Antibody substitutions against an Acetobacteraceae thioesterase

The target is a thioesterase from Acetobacteraceae, possibly one domain of it: MVDGRAADGVVERAGGIPDGFLPRRAGGPFLEPIGPIYLQAGDGGSRFGIRLERRHCNNQSVAHGGMLATFADLVLGIGGTEQAGTPGHFITVSLVTDYLAPAPLGAWLECRPVLLRRTSRLMFVEGRFEADGVAVLRASGVFSLPRPKA

The starting antibody Fv, numbered sequentially along each chain, is: VH: EVQLVESGGGLVQPGGSLRLSCVASGLTISSYPMSWVRQAPGKGLEWVSAIYGILGSTYYSDSVKGRFTISRDSSMNTLYLQMDSLRVEDTAVYFCARMPWFFLWFDFENSIYFDYWGQGTLVTVSS VL: QSVVTQPPSVSAAPGQKVTISCSGGSFDSEYASVSWYQQLPGTAPKLLIYDNNQRASGIPDRFSGSKSGTSATLDITGLQTGDEADYYCGTFDSDYWVYVFGGGTKLTVL

Predicted structure:
Amino acid sequence: MVDGRAADGVVERAGGIPDGFLPRRAGGPFLEPIGPIYLQAGDGGSRFGIRLERRHCNNQSVAHGGMLATFADLVLGIGGTEQAGTPGHFITVSLVTDYLAPAPLGAWLECRPVLLRRTSRLMFVEGRFEADGVAVLRASGVFSLPRPKA
Amino acid sequence: EVQLVESGGGLVQPGGSLRLSCVASGLTISSYPMSWVRQAPGKGLEWVSAIYGILGSTYYSDSVKGRFTISRDSSMNTLYLQMDSLRVEDTAVYFCARMPWFFLWFDFENSIYFDYWGQGTLVTVSS
Amino acid sequence: QSVVTQPPSVSAAPGQKVTISCSGGSFDSEYASVSWYQQLPGTAPKLLIYDNNQRASGIPDRFSGSKSGTSATLDITGLQTGDEADYYCGTFDSDYWVYVFGGGTKLTVL
Repeated sequence: MVDGRAADGVVERAGGIPDGFLPRRAGGPFLEPIGPIYLQAGDGGSRFGIRLERRHCNNQSVAHGGMLATFADLVLGIGGTEQAGTPGHFITVSLVTDYLAPAPLGAWLECRPVLLRRTSRLMFVEGRFEADGVAVLRASGVFSLPRPKA
Repeated sequence: EVQLVESGGGLVQPGGSLRLSCVASGLTISSYPMSWVRQAPGKGLEWVSAIYGILGSTYYSDSVKGRFTISRDSSMNTLYLQMDSLRVEDTAVYFCARMPWFFLWFDFENSIYFDYWGQGTLVTVSS
Repeated sequence: QSVVTQPPSVSAAPGQKVTISCSGGSFDSEYASVSWYQQLPGTAPKLLIYDNNQRASGIPDRFSGSKSGTSATLDITGLQTGDEADYYCGTFDSDYWVYVFGGGTKLTVL
């Protein structure tokens, strides 16, 4: 949390976690440095959020493009499985990201992913990511879905 | 306050049918995975069926596949279990239970548990 | 289909500690999630522990859980007569997409 503390060269605003968002530890060793990730349950699927901190940012105090891609992969993948109703592991087949604007240090980054289509083997998911209400990233993904053993 | 209230249990003959209902208050049933869990007299808990996702994907234990159908009605905020071709071994108290999450990739693989339970409704299958 | 095993009963005196065990082959994964439920006589089950060691809302810290290898445990300290209940562990089987409960353990407080 960066509220009430100045980051190097950046004016910070105190920011809490928006109402209804609950924290989750991102699973696995690659995702641990990025977390926590926050989820807000809702009809039609969860909203996913993260408070951007220095560890997420490049030398210009904006979120690193690779960090944003990592967050998008997680959000689209998990959000897609939530909406499709599949408990199994997913595997990223394709992730496309278009960076629309800087996502500054201290911003609240959030997305509600949208499942576009599910087949027996794949799901197609998209999302618009906003930092403090400003669109900073659009992403789409294709994910491979497992099947249960017979 | 979250409440789940089951109803529709009763006495039925083998081969008969019964429909259980679970009315929710304090939560929106379509926002969460929901399950039926049963407990035969003097026995342990057995998961029966679940419905989750916006598409309403359904899952069943092998003991009830082809005989039971889980469904929900978002306008009534109600979960259902249609039980057909009932057998004596289906005699149990049936609980409605909520599962808050069912995601991989967070804290643990398939972080799935039942955080709210109804009080149950008894189904007795006998001649 | 996985099998989850619990001892049928345990007992201990008021104020003491008891450990209830639960075993399953699927538990031997860093991502396995084991939950624990308490069922008081004549009542519905209640969640005590989720994700191996996280206490559910309102559960006192004298209840704790852990998982190591194929084994999970529920520890109860400062036993009270009101803790007499059946205790179930449970886990999701991601190979078959079913939820599996252990057979249950009856705790008697003597």

Every structure and outcome here is computed; none is measured.

Trial 1. Proline in place of heavy Gly53, aspartate in place of heavy Phe106 and glutamate in place of heavy Asp107: predicted binding falls against the starting design. Phe106 had packed against the target's Arg24, Leu39, Phe48 and Ile78, while Asp107 formed a salt bridge with its Arg25. A charge on that largely hydrophobic patch is probably costly, as proline may be at a flexible glycine. The variant has no reliable pose, so these remain guesses.

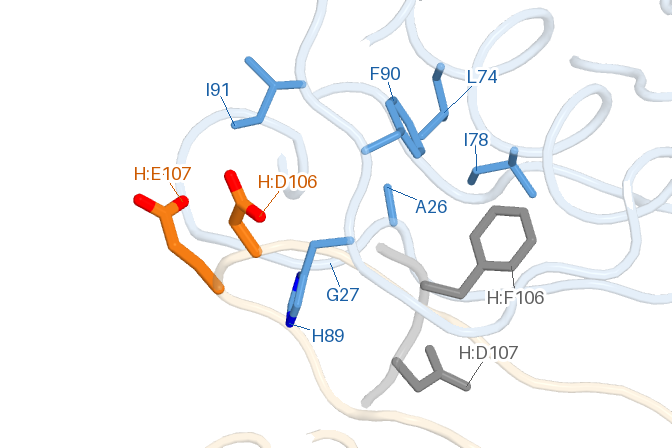
Aspartate at heavy 106 and glutamate at heavy 107, overlaid on the earlier pose near target Gly27, Ile78 and Phe90, with old side chains gray, new ones orange and target residues blue. Here and below, any dashes link polar atoms that lie close in one sampled model; some don't hold up in repeat predictions, and the text doesn't count them.

Trial 2. With asparagine in place of heavy Phe103 and proline in place of heavy Leu104, the complex is expected to be less stable. These CDR-H3 residues had rested on the target's helical Ile78 and Glu82 and on its loop residue Pro87, respectively. The new placement is uncertain, but the pair removes hydrophobic surface and may distort CDR-H3.

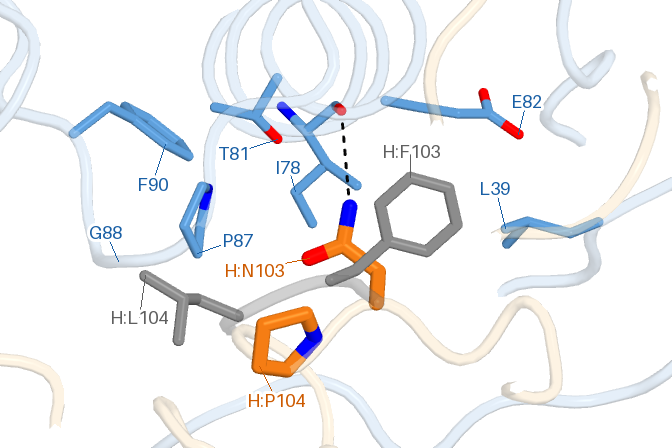
Asparagine at heavy 103 and proline at heavy 104, with target Ile78, Glu82 and Pro87.

Trial 3. Leucine in place of heavy Ile54 makes no real difference to predicted complex formation. Both side chains touch the target's Gly44 and Gln83, and the backbone hydrogen bond to Gln83 survives, as suits a bond that needs no particular side chain. Elsewhere, heavy Asp107 loses its salt bridge while heavy Trp101 and Phe106 gain packing. The starting design remains the best so far.

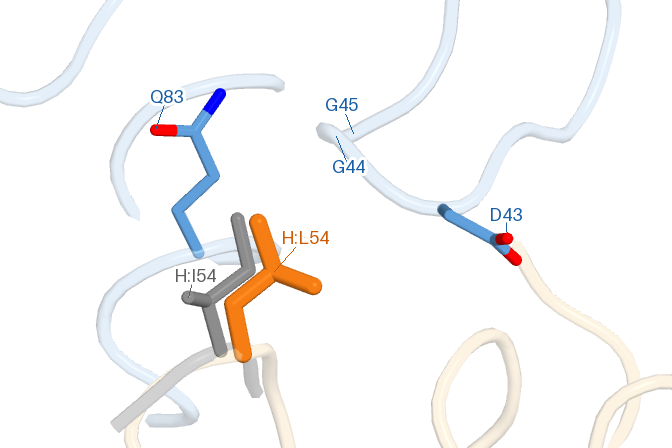
Leucine at heavy 54, with target Gly44 and Gln83.

Trial 4. Phenylalanine in place of heavy Tyr32, tyrosine in place of heavy Phe106 and glycine in place of light Tyr96: modelled binding goes down. Tyr32 had only grazed the target's Ala41, whereas Tyr96 lay against its Lys149. Glycine gives up that side chain, and a hydroxyl at heavy 106 may fit poorly among hydrophobic neighbors. No dependable pose emerges to test either idea.

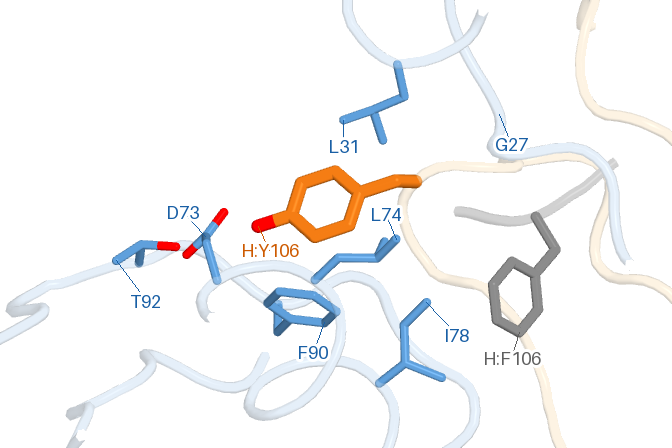
Tyrosine at heavy 106, overlaid on the earlier pose near target Leu31, Ile78 and Phe90.

Trial 5. If the binder takes glutamine in place of heavy Phe102 and tyrosine in place of heavy Phe103, the predicted complex is less stable. The original rings covered the target's Pro87, Ile78 and Glu82. Both substitutions add polarity, and glutamine removes a ring, which may matter, though the variant cannot be placed with confidence.

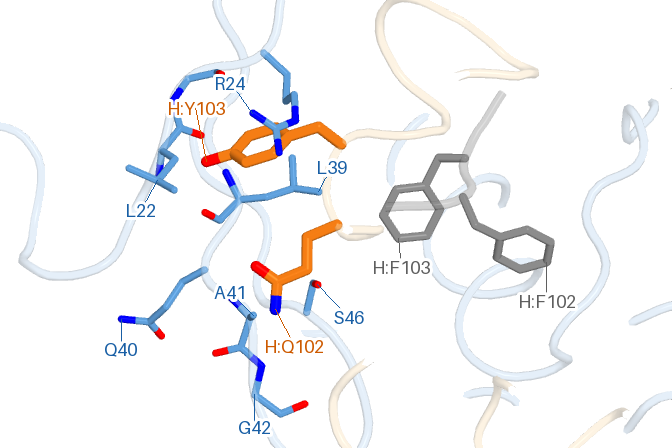
Glutamine at heavy 102 and tyrosine at heavy 103, overlaid on the earlier pose near target Arg24, Leu39 and Ser46.

Trial 6. Arginine in place of heavy Trp101, tryptophan in place of heavy Phe103 and tryptophan in place of light Phe92 bring a predicted gain in complex formation. Trp101 had packed on the target's Arg24, Leu39 and Ala41. Arginine keeps the Ala41 contact and adds a hydrogen bond to the target's Gly42 backbone and a salt bridge to its Glu82. Heavy 103 moves from the helix to target Pro87, which light 92 still touches, and heavy Phe102 now reaches target Leu39. Charge pairing and rings against proline are plausible reasons, though the substitutions cannot be credited separately. All three carry forward.

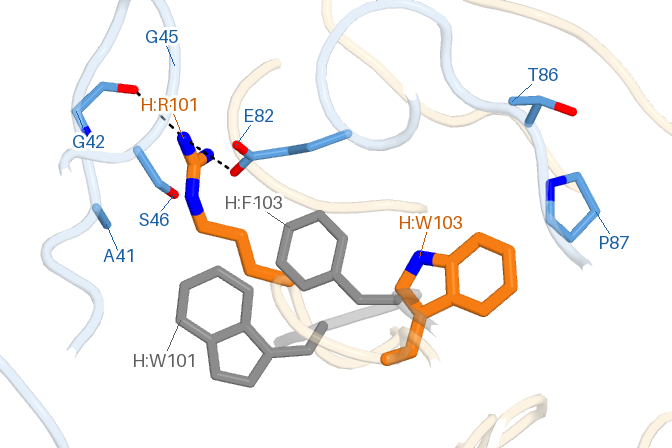
Arginine at heavy 101 and tryptophan at heavy 103, with target Gly42, Glu82 and Pro87.

Trial 7. Leucine in place of heavy Trp105 and phenylalanine in place of light Trp97: predicted binding rises over the best design so far. Leucine keeps the contact with target Ile78 and adds Arg24. In CDR-L3, phenylalanine meets the same target residues as tryptophan did, Pro87, Pro146, Arg147 and Pro148, so a smaller ring seems sufficient on this proline-rich surface. Which substitution helps is unclear, and both are kept.

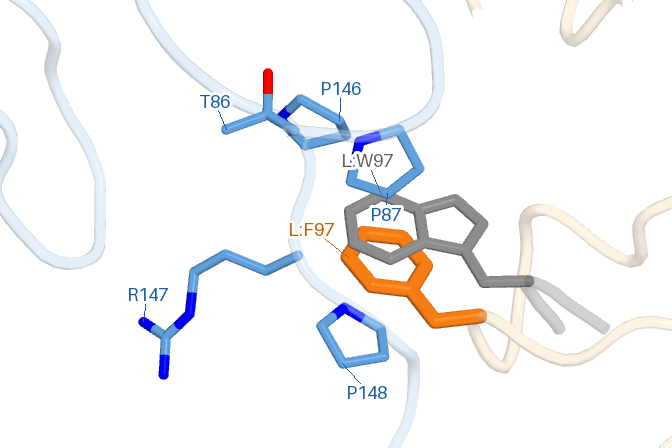
Phenylalanine at light 97, with target Pro87, Pro146, Arg147 and Pro148.

Trial 8. Given aspartate in place of heavy Gly53, glycine in place of light Asp95 and tyrosine in place of light Phe97, the complex is expected to be far less stable. Glycine cannot make Asp95's salt bridge with the target's Lys149. Gly53 had sat close to the target's Glu82, where another acid could be repelled, and tyrosine adds a hydroxyl near the target's prolines. With no trustworthy pose, the cause stays open.

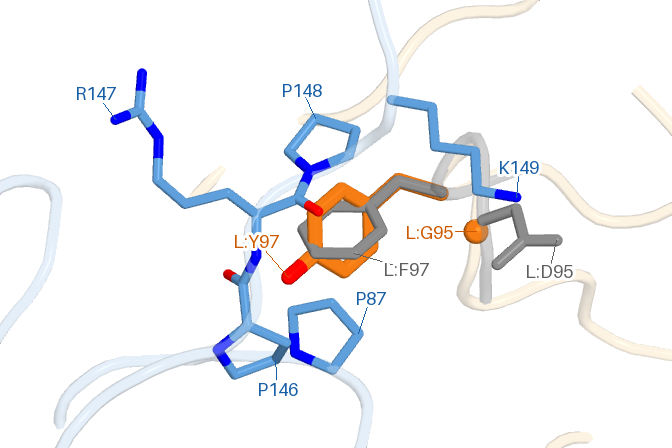
Glycine at light 95 and tyrosine at light 97, overlaid on the earlier pose near target Pro87 and Pro146 through Lys149.

Trial 9. Threonine in place of heavy Ile54, isoleucine in place of heavy Leu55 and tyrosine in place of heavy Phe102 improve predicted complex formation. Both CDR-H2 positions keep their backbone hydrogen bonds to target Gln83. Threonine loses touch with target Gly44, while isoleucine adds Arg118 to existing contacts with target Ala84 and Leu115. Heavy 102, by now against the target's Leu39, Phe48, Ile78 and Glu82, trades Phe48 and Ile78 for packing and a hydrogen bond at Ser46. A ring with a partner for its hydroxyl may suit this partly polar site, but the gain belongs to the set, which is retained.

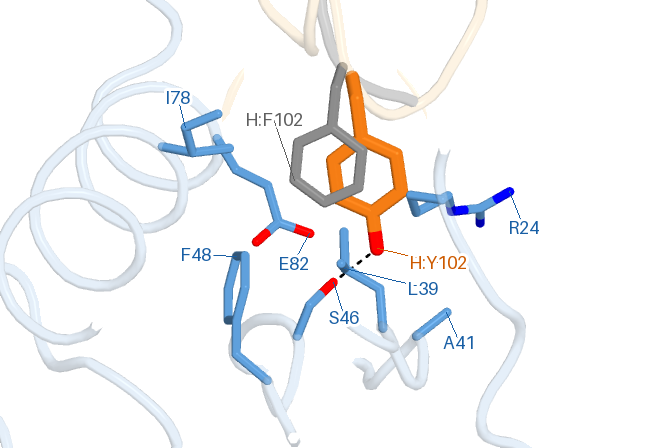
Tyrosine at heavy 102, with target Leu39, Ser46 and Glu82.

Trial 10. Aspartate in place of heavy Leu104 and proline in place of heavy Phe106: computed binding drops sharply. Leu104 had packed on the target's Gly88, His89 and Phe90, and Phe106 along Arg24 through Gly27. The pose shifts, with aspartate forming a salt bridge to target Arg24 and proline just brushing Arg25. Despite some new contacts nearby, heavy Arg101 loses its hold on target Ala41 and Gly42, and heavy Ile55 leaves Arg118. The new salt bridge apparently cannot repay these losses.

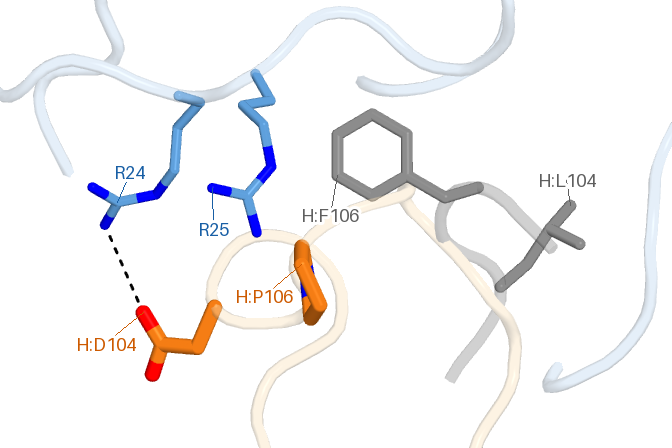
Aspartate at heavy 104 and proline at heavy 106, with target Arg24 and Arg25 and the old binder overlaid on the new pose.

Trial 11. With isoleucine in place of heavy Tyr59, the predicted complex is much less stable. Tyrosine had hydrogen-bonded to the target's Gly85 backbone and packed against Pro87. Isoleucine has neither the hydroxyl nor the ring's reach. Its pose is unresolved, but this lone substitution marks Tyr59 as a likely anchor.

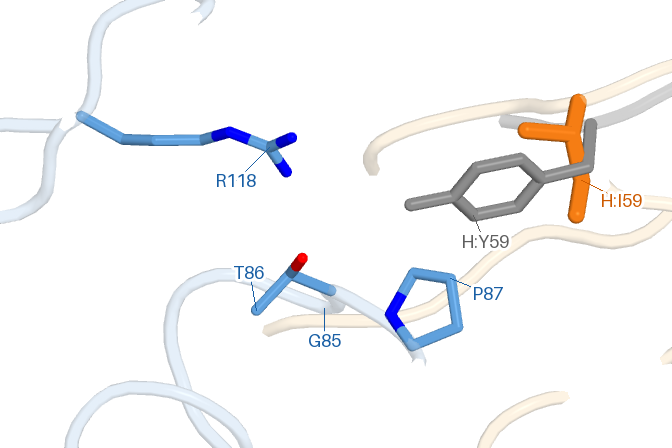
Isoleucine at heavy 59, overlaid on the earlier pose near target Gly85, Thr86 and Pro87.

Trial 12. Tyrosine in place of light Asp95 means a predicted loss in complex formation. Packing and the backbone hydrogen bond with target Lys149 persist, but the salt bridge disappears. Light Tyr96 also leaves that lysine, and heavy Phe106 loses some packing while heavy Leu105 gains some. The negative charge probably matters, consistent with trial 8.

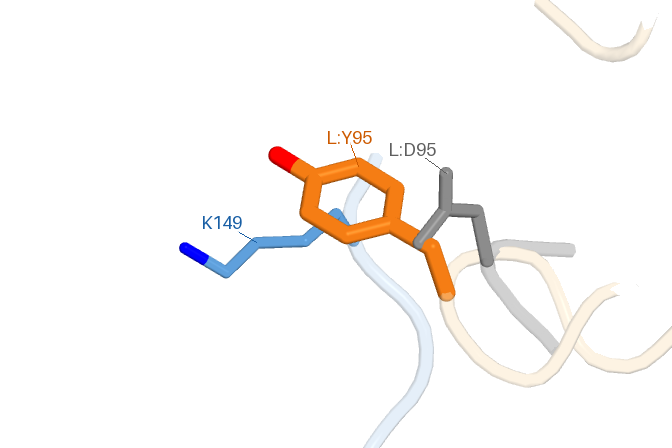
Tyrosine at light 95, with target Lys149.

Trial 13. Valine in place of heavy Asn110: predicted binding stays level. The hydrogen bond to the target's Gly88 backbone goes, and valine only skims Pro87. Heavy Phe106 trades target Gly27 for Leu39 and Phe48, and heavy Phe108 reaches His89, perhaps compensating. The best design so far keeps asparagine.

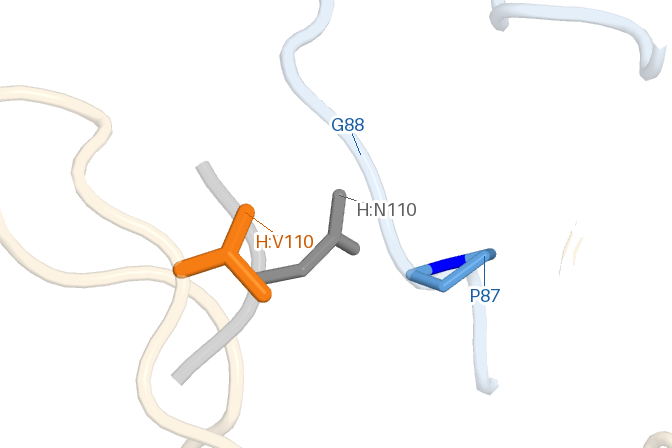
Valine at heavy 110, with target Pro87 and Gly88.

Trial 14. With tryptophan in place of heavy Leu105, the complex is expected to be more stable. Both residues pack on the target's Arg24, so the contacts alone do not explain the gain, although a broad ring can stack well against arginine. The substitution is kept. It reverses half of trial 7, suggesting that light Phe97 drove that gain, though the surrounding residues have since changed.

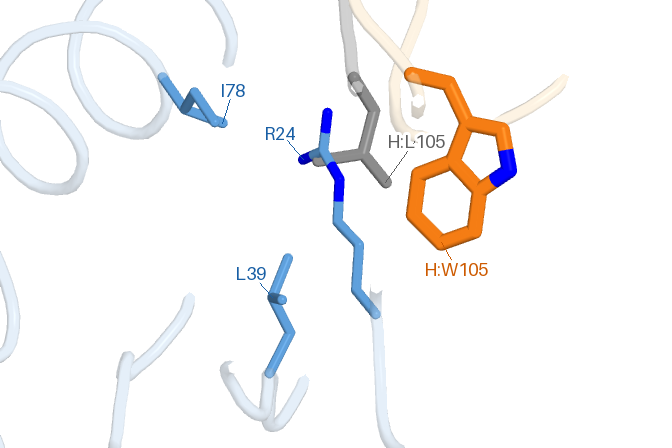
Tryptophan at heavy 105, with target Arg24, Leu39 and Ile78.

The design from trial 14 is the best overall, with a confidently modelled interface and far better predicted binding than the start: VH: EVQLVESGGGLVQPGGSLRLSCVASGLTISSYPMSWVRQAPGKGLEWVSAIYGTIGSTYYSDSVKGRFTISRDSSMNTLYLQMDSLRVEDTAVYFCARMPRYWLWFDFENSIYFDYWGQGTLVTVSS VL: QSVVTQPPSVSAAPGQKVTISCSGGSFDSEYASVSWYQQLPGTAPKLLIYDNNQRASGIPDRFSGSKSGTSATLDITGLQTGDEADYYCGTWDSDYFVYVFGGGTKLTVL

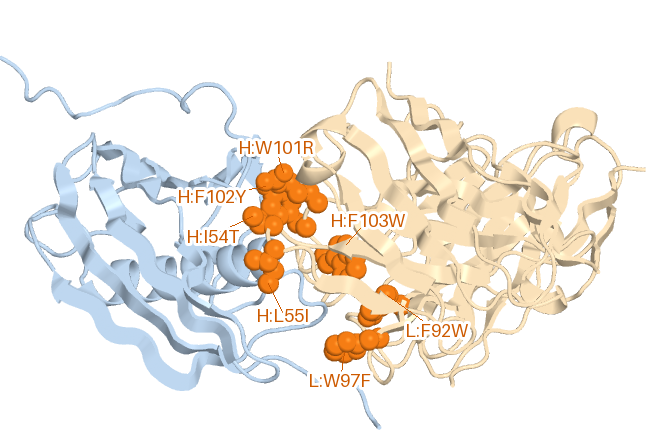
The whole final complex, with the target pale blue, the binder pale orange and side chains that differ from the start as orange spheres.

The predictions favor aromatic rings around the target's Pro87: heavy Tyr59 and Trp103, and light Trp92 and Phe97, the last also covering target Pro146 through Pro148. Single substitutions give the clearest support to heavy Tyr59 bonding to target Gly85, an acid at light 95 facing Lys149, and tryptophan at heavy 105 against Arg24. Grouped substitutions support heavy Arg101 pairing with target Glu82, heavy Tyr102 bonding to Ser46, and heavy Ile55 against Ala84, Leu115 and Arg118. Heavy 54 and 110 appear more tolerant.

The predictions favor keeping hydrophobic side chains at heavy 104 and 106 and glycine at heavy 53, avoiding acids and prolines at all three, although these were tried only in combination. They also argue against losing the tyrosine at heavy 59 or the charge at light 95.